# Designing a minibinder for a YokE-like PH domain

The target is a YokE-like PH domain-containing protein from Bacillales.

Target sequence: MLFITKKSLESLAESHREPDMLLCYATPQGFSAITNRAILLINDNHMIVLFLNLFSTKIVHKLIFDLAEIQDQKYATKDPLTVLWSFNLKRQTWKFRIPNKILTLGSIQREFLMFVKQNIL

Starting binder: GKEAKLIAYNIAQFYLDLAPDGDDGEDKRAVIDFIQKIEDNDDDDEDDKLTAKFFKRVIKNPELRAIAILVLSEMAKNQ

Predicted structure:
Amino acid sequence: MLFITKKSLESLAESHREPDMLLCYATPQGFSAITNRAILLINDNHMIVLFLNLFSTKIVHKLIFDLAEIQDQKYATKDPLTVLWSFNLKRQTWKFRIPNKILTLGSIQREFLMFVKQNIL
Amino acid sequence: GKEAKLIAYNIAQFYLDLAPDGDDGEDKRAVIDFIQKIEDNDDDDEDDKLTAKFFKRVIKNPELRAIAILVLSEMAKNQ
């Protein structure tokens, strides 16, 4: 589908999402960019990264991160539309650009970012 | 209309997703401005004006044109 929507992201993530996980859309950066579009799923214990193809129609790769192992977090707002969140895990820097809002996603981006700020940073 | 706005919005978001981090060019600023204004207002007439203005920039800018072609080509595959 042309547009990223809450329904389309939830449908793609359905079999990977645990009941207590928050979901957001993100753009992995630099060496994190197996692809340029991803779904992030998070709870208190771990984060799942579902890498999507260009038009966000299928998942092409999956990673699972143990949040207890992340170090050296950076959370920056260099432009008015996005947060850049990075951290070190197992000797590699992971970096994600996370839009504050996407018109078709309701509040999920804000909820995800609030969770990260309040519970993970 | 509403469909044109969503097409323009997707072009703008794809541009940002594919743009290099370090560049702060005039076109990136225009794309950010368009997205902010569309997201901040709830007026269909204003949205139509913003959308038309954005498409005028897309026509003039080769990188935005290329992304627009990708977006429209993907729409055309929808049978």
């Amino acid at each position: 589908m042309l547009f990223i929507t809450k329904k389309s992201l939830e449908s793609l993530a359905e079999s990977h999402r645990e009941p207590d996980m928050l979901l957001c859309y993100a753009t992995p950066q630099g060496f994190s960019a197996i692809t340029n579009r991803a779904i992030l799923l998070i709870n208190d214990n771990h984060m799942i990264v579902l890498f999507l193809n260009l038009f966000s129609t299928k998942i092409v790769h999956k990673l699972i991160f143990d949040l207890a192992e992340i170090q050296d977090q950076k959370y920056a707002t260099k432009d008015p539309l996005t947060v850049l969140w990075s951290f070190n895990l197992k000797r590699q820097t992971w970096k994600f650009r996370i839009p504050n809002k996407i018109l078709t996603l309701g509040s999920i981006q804000r909820e995800f970012l609030m969770f990260v700020k309040q519970n993970i940073l | 209309g509403k469909e044109a706005k969503l097409i323009a919005y997707n072009i703008a978001q794809f541009y940002l997703d594919l743009a290099p981090d370090g560049d702060d060019g005039e076109d990136k600023r225009a794309v950010i401005d368009f997205i902010q204004k569309i997201e901040d207002n709830d007026d269909d007439d204003e949205d139509d004006k913003l959308t038309a203005k954005f498409f005028k920039r897309v026509i003039k800018n080769p990188e935005l044109r290329a992304i627009a072609i990708l977006v429209l080509s993907e729409m055309a595959k929808n049978q």

All structures and outcomes here are computed predictions, not measurements.

## The binder's helical faces

Q: What comes of mutating the binder's glutamine 13 to arginine, glutamate 39 to leucine and glutamate 63 to arginine?

A: Predicted binding is improved, and this becomes the working design. On helix 2, Leu39 gives up a backbone hydrogen bond to the target's Lys101 but lies against both Lys101 and Leu103, plausibly burying more nonpolar surface. Arg13 only grazes the target and Arg63 makes no steady contact. No mutation is tested alone.

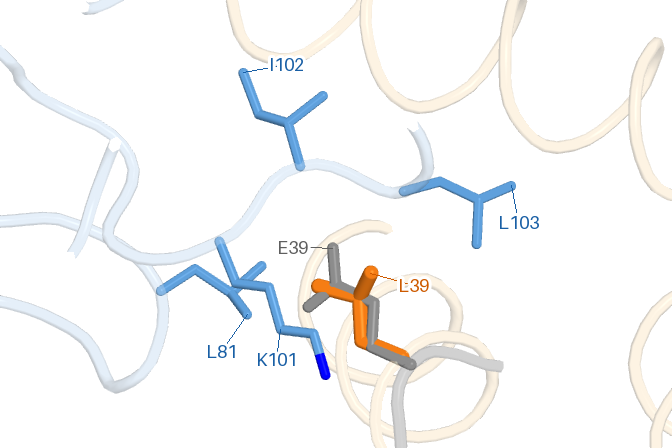
Glutamate 39 to leucine near the target's Lys101 and Leu103, with the old side chain gray, the new one orange and target residues blue. Throughout, dashed lines are the polar contacts of just the one model drawn; the text counts only contacts that most of the models share.

Q: How about leucine 6 to valine, leucine 16 to phenylalanine and glutamine 36 to glutamate?

A: Computed binding goes down. Val6 adds the target's Met1, Phe16 reaches its Asp79, Leu81 and Thr82, and Glu36 keeps the old contacts. The binder's Ile32 loses the target's Asp79, but the contacts do not clearly explain the decline.

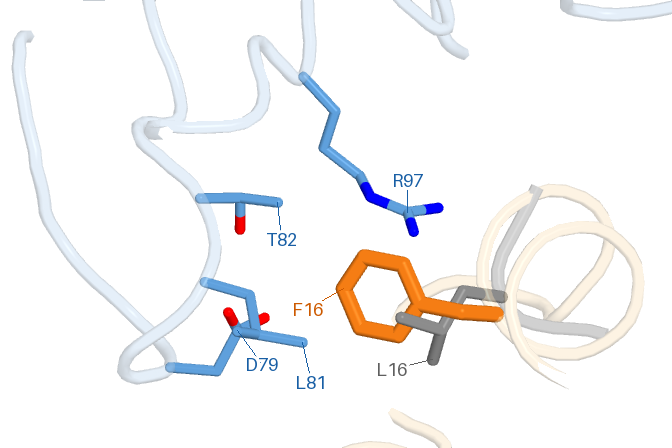
Leucine 16 to phenylalanine, with the target's Asp79, Leu81, Thr82 and Arg97.

Q: What if the step is leucine 6 to phenylalanine, isoleucine 35 to leucine and methionine 75 to leucine?

A: The result is a poorer predicted binder. Leu35 and Leu75 keep their partners, while Phe6 shifts from the target's Leu2 to Phe3. The binder's Phe14 and Glu74 both lose the target's Phe55, suggesting a disturbed fit.

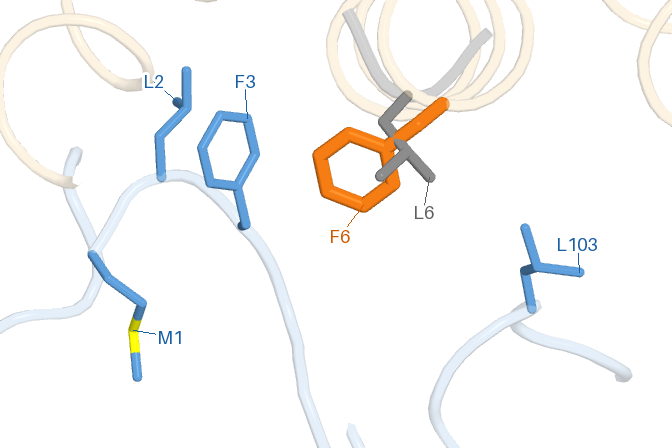
Leucine 6 to phenylalanine, beside the target's Met1, Leu2, Phe3 and Leu103.

## Helix 1 and the target's Arg37

Q: What follows from asparagine 10 to aspartate, phenylalanine 14 to lysine and glutamate 74 to histidine?

A: Predicted affinity falls sharply. Asp10 lacks asparagine's hydrogen-bond donor and loses the bonds to the target's Met1 and Phe3 backbone. Lys14 replaces a nonpolar ring with a positive charge near the target's Arg37, probably causing repulsion. His74 loses the target's Phe3.

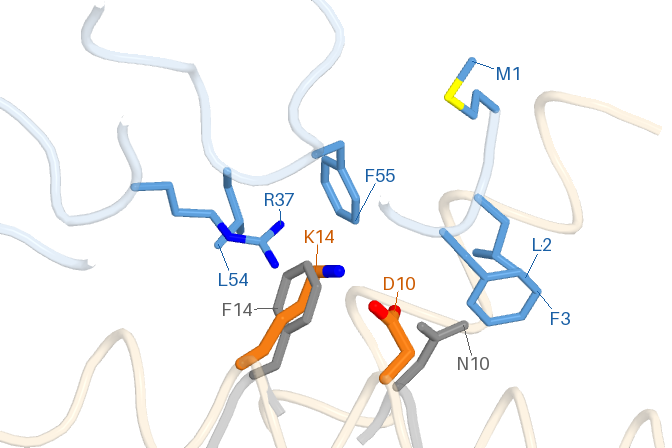
Phenylalanine 14 to lysine and asparagine 10 to aspartate, with the target's Met1, Phe3, Arg37 and Phe55.

Q: What does aspartate 17 to glutamine do alone?

A: The design is far less likely to bind, by the model. Asp17 forms a salt bridge with the target's Arg37, hydrogen-bonds to its Tyr25 and touches its Thr27. With the longer, neutral glutamine, the binder cannot be placed reliably, suggesting that the short acid is an anchor.

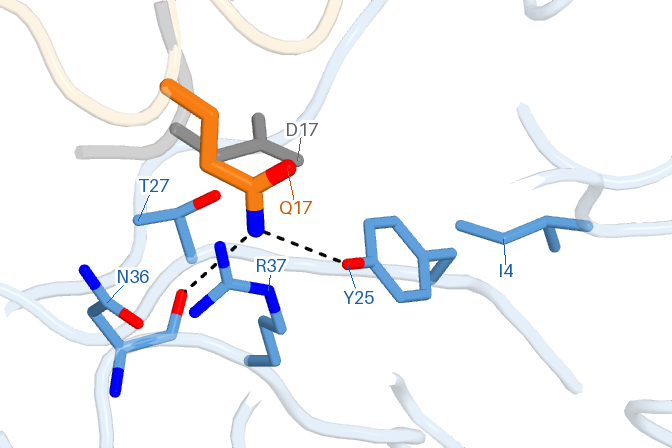
Aspartate 17 to glutamine, with the target's Tyr25, Thr27 and Arg37.

## The target's N terminus and nearby loops

Q: And leucine 6 to histidine?

A: Predicted affinity rises, and His6 joins the working design. Like leucine, it rests against the target's Leu2, while the binder's Ile38 now reaches the target's Leu103. The helices may settle differently, though the contacts give no clear reason to prefer histidine.

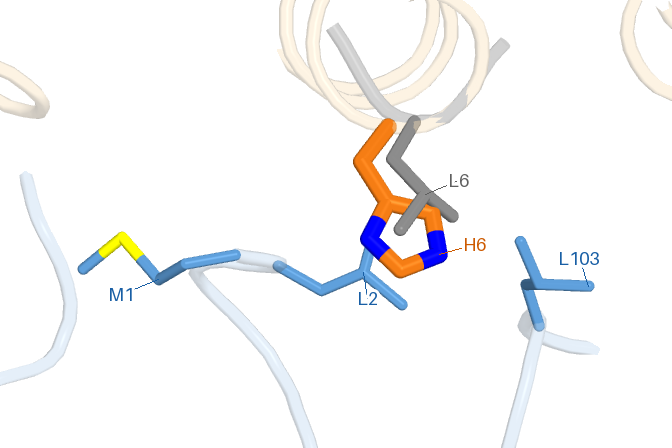
Leucine 6 to histidine, near the target's Met1, Leu2 and Leu103.

Q: How does the design fare with histidine 6 to phenylalanine and asparagine 10 to arginine?

A: Computed binding goes down steeply. Phe6 trades the target's Leu2 for Leu103. Arg10 keeps the target's Phe3 but loses both backbone hydrogen bonds, perhaps being too long to make them.

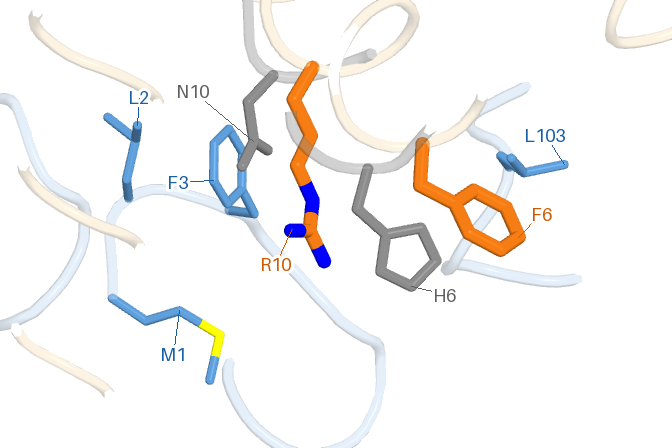
Asparagine 10 to arginine and histidine 6 to phenylalanine, with the target's Met1, Leu2, Phe3 and Leu103.

Q: What happens with alanine 19 to proline and glutamate 74 to proline?

A: Predicted binding is greatly reduced. Pro19, in the loop after helix 1, has no amide hydrogen and loses alanine's backbone bond to the target's Arg97. Pro74 leaves the target's Phe3 and Phe55, and may distort helix 4.

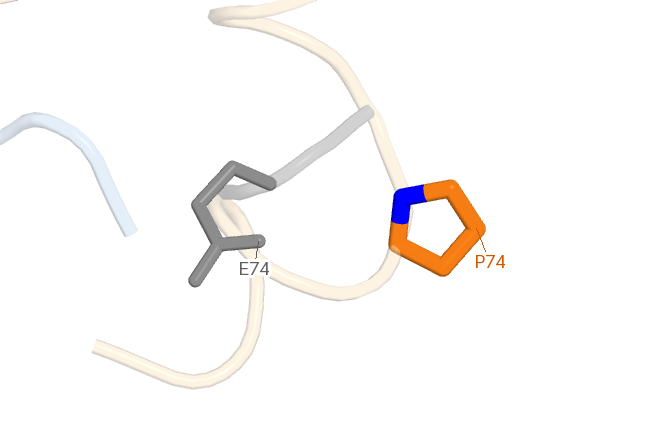
Glutamate 74 to proline, with the old binder laid onto the new pose and no target residue near enough to draw.

Q: What about asparagine 10 to tyrosine with aspartate 21 to tyrosine?

A: This is a much poorer predicted binder. Tyr10 hydrogen-bonds to the backbone of the target's Ile4 in place of Met1 and Phe3. In the loop, Tyr21 forfeits a salt bridge to the target's Arg97 and finds no steady partner. Either change could be costly.

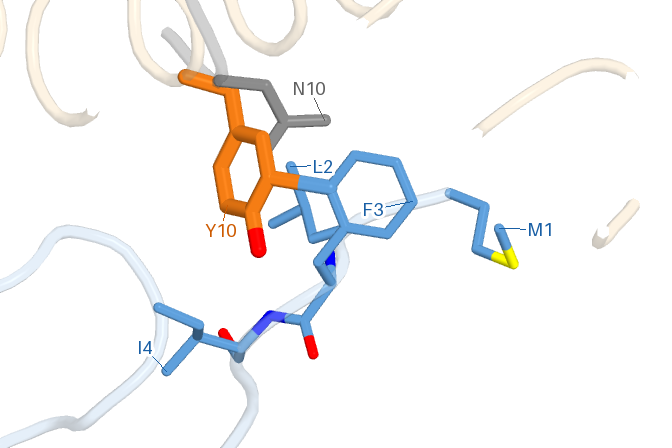
Asparagine 10 to tyrosine, with the target's Met1, Leu2, Phe3 and Ile4.

Q: Where do histidine 6 to leucine and leucine 39 to glutamate lead?

A: Predicted affinity falls a long way. Both restore starting residues. Leu6 touches the target's Met1 instead of Leu2, and Glu39 regains its backbone bond to the target's Lys101 but loses Leu103. This fits a preference for nonpolar contact at 39, without isolating it.

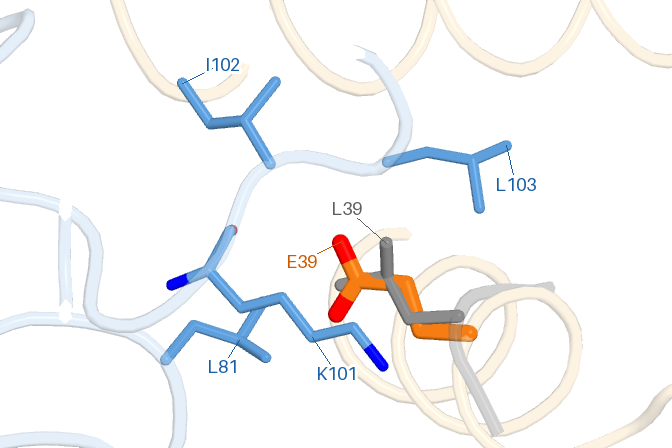
Leucine 39 to glutamate, beside the target's Lys101, Ile102 and Leu103.

## The target's Phe3 and Phe55 patch and its edges

Q: What is the effect of phenylalanine 14 to isoleucine and isoleucine 32 to leucine?

A: Computed binding goes down. Ile14 touches only the target's Phe3, giving up Arg37, Leu54 and Phe55, probably because it lacks the ring's reach. On helix 2, Leu32 keeps the target's Leu81 but loses Asp79 and Pro80.

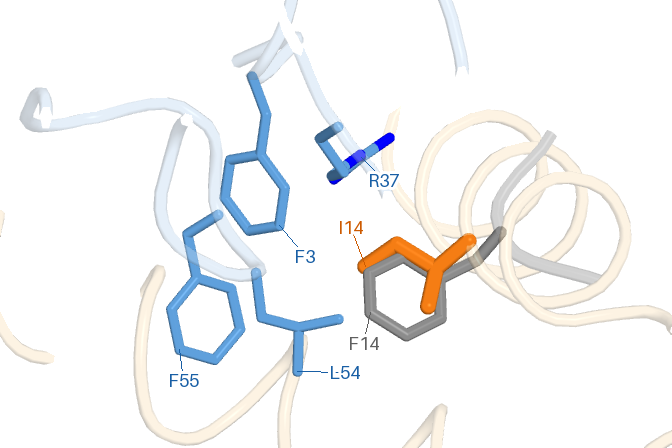
Phenylalanine 14 to isoleucine, with the target's Phe3, Arg37, Leu54 and Phe55.

Q: What results from glycine 1 to serine and methionine 75 to isoleucine?

A: The pair gives a better predicted binder and is carried forward. Ser1 makes no steady contact. Ile75, on helix 4, keeps the target's Phe3 and lets go of Met1, while the binder's Leu18 gains the target's Asn36. The less flexible isoleucine may suit Phe3, but its share is uncertain.

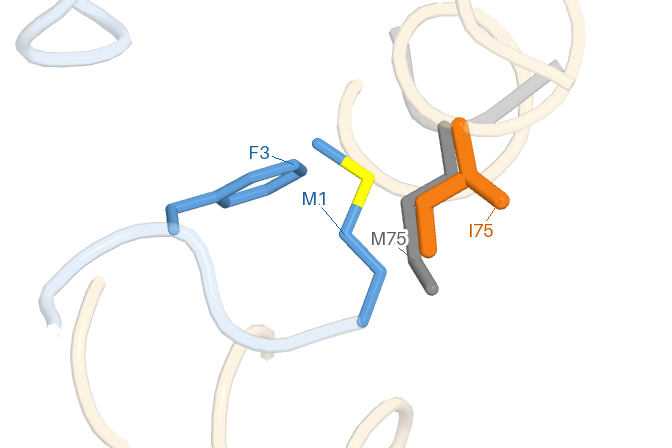
Methionine 75 to isoleucine, next to the target's Met1 and Phe3.

Q: How do alanine 19 to threonine and aspartate 21 to alanine turn out?

A: Predicted binding is reduced. Thr19 preserves the backbone bond to the target's Arg97. Ala21 exchanges the Arg97 salt bridge for a backbone bond to the target's Gln29, which apparently does not make up for the missing charge.

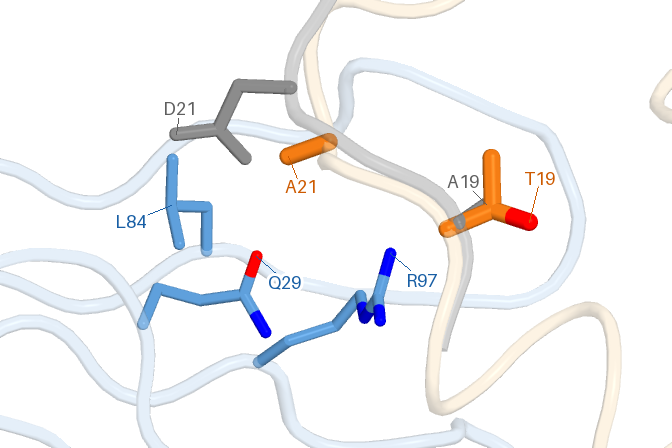
Aspartate 21 to alanine and alanine 19 to threonine, with the target's Gln29, Leu84 and Arg97.

Q: What comes of proline 20 to asparagine, aspartate 21 to leucine and glutamate 74 to aspartate?

A: By the model, binding becomes much less likely. Asn20 makes no steady contact, and Leu21 touches the target's Leu84 and Arg97 without a salt bridge. The shorter Asp74 moves from the target's Phe3 and Phe55 to Met1 and Leu2. The binder's Asn10 loses its bond to that Met1, suggesting a rearranged target N terminus.

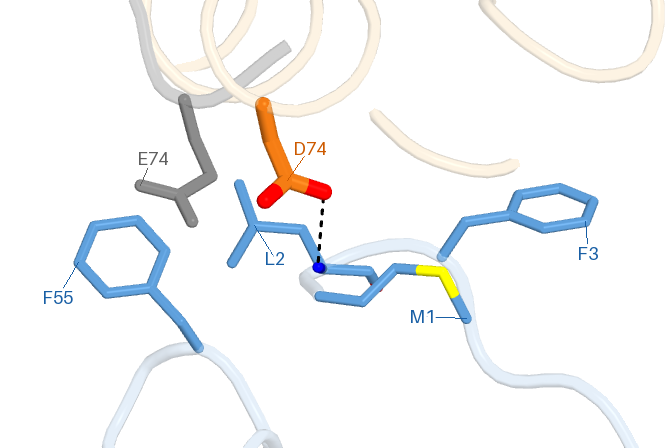
Glutamate 74 to aspartate, with the target's Met1, Leu2, Phe3 and Phe55.

Q: And histidine 6 to leucine, asparagine 10 to phenylalanine and isoleucine 75 to methionine?

A: Computed binding drops heavily. Leu6 loses the target's Leu2, while Met75 keeps Phe3. Phe10 meets the target's Phe3, Ile4 and Thr104, but its ring cannot supply asparagine's hydrogen bonds, a likely part of the cost.

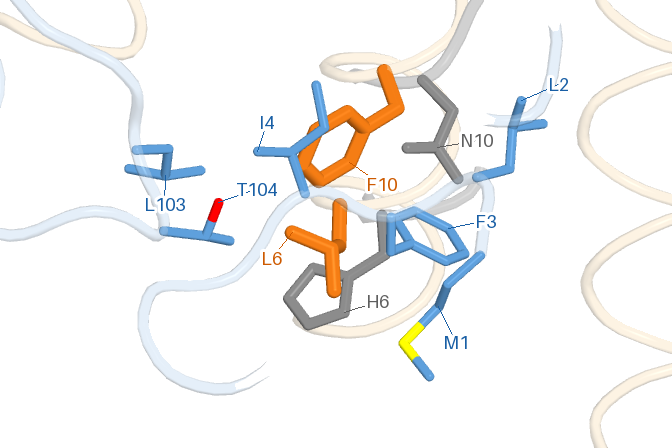
Asparagine 10 to phenylalanine and histidine 6 to leucine, with the target's Met1, Leu2, Phe3, Ile4 and Thr104.

## Helix 2 and its neighbours

Q: What about histidine 6 to leucine, arginine 13 to glutamine and isoleucine 35 to valine?

A: Predicted affinity falls. Leu6 and Val35 keep the target's Leu2 and Leu81 respectively, but the shorter Gln13 only brushes the target's Pro99, which arginine rests against. The binder's Ala19 and Asp21 also lose the target's Arg97, although Asp17 gains it. The cause cannot be pinned on one mutation.

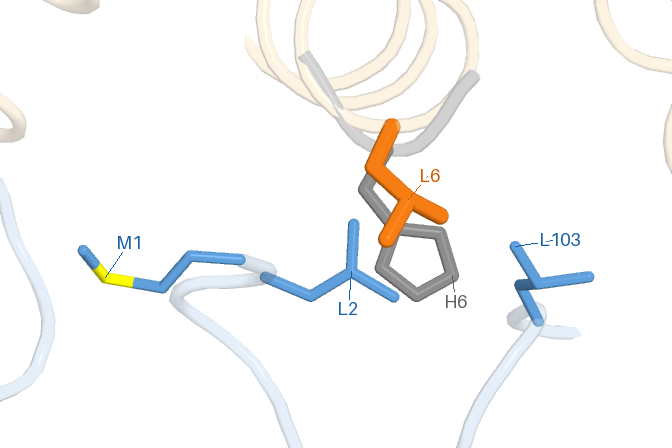
Histidine 6 to leucine, near the target's Met1, Leu2 and Leu103.

Q: What does asparagine 41 to serine do?

A: Predicted binding is essentially unchanged, and the working design stays as it is. Neither residue at this loop position holds a steady contact with the target, which probably explains the indifference.

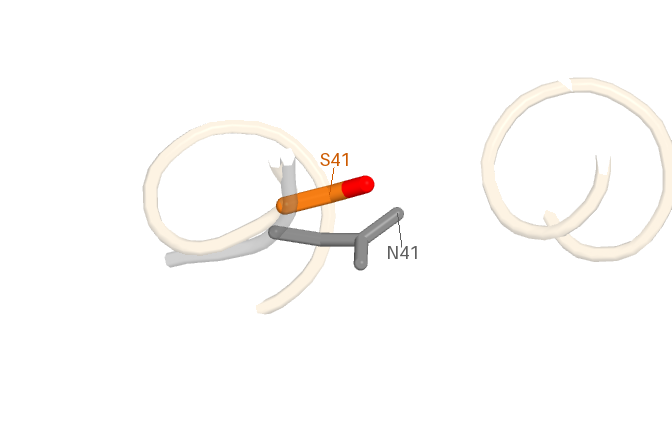
Asparagine 41 to serine, with no target residue near enough to draw.

## The whole interface

The best design carries Ser1, His6, Arg13, Leu39, Arg63 and Ile75. It is a far better predicted binder than the start, with a confidently modelled interface.

Final binder: SKEAKHIAYNIARFYLDLAPDGDDGEDKRAVIDFIQKILDNDDDDEDDKLTAKFFKRVIKNPRLRAIAILVLSEIAKNQ

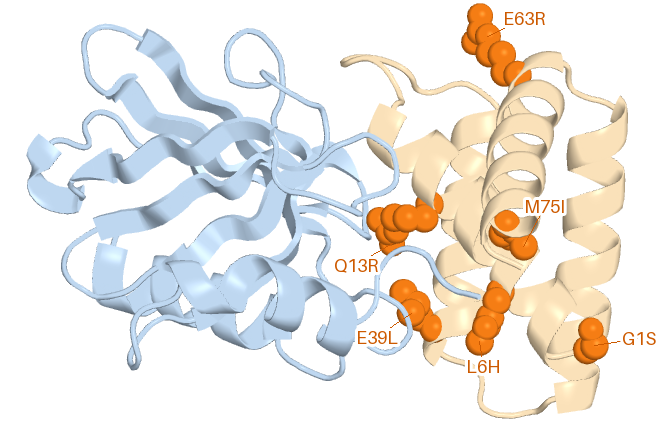
The final complex, with the target pale blue, the binder pale orange and side chains that differ from the start as orange spheres.

The predictions favor a binder anchored by helix 1. The clearest single-mutation evidence supports aspartate at 17, facing the target's Arg37 and Tyr25, and histidine over leucine at 6, beside its Leu2. Combined mutations point to asparagine at 10 for the target's N-terminal backbone, an aromatic ring at 14 for its Phe3, Leu54 and Phe55, and an acid at 21 for its Arg97.

Around these, the favored design places Ile32 and Ile35 against the target's Leu81, Leu39 against its Leu103, Arg13 against its Pro99, Glu74 across its Phe3 and Phe55, and Ile75 on its Phe3. The predictions argue against neutralizing 17 or 21, replacing Asn10, putting a positive charge at 14, or introducing proline at 19 or 74, though most of these changes are only tested in combination.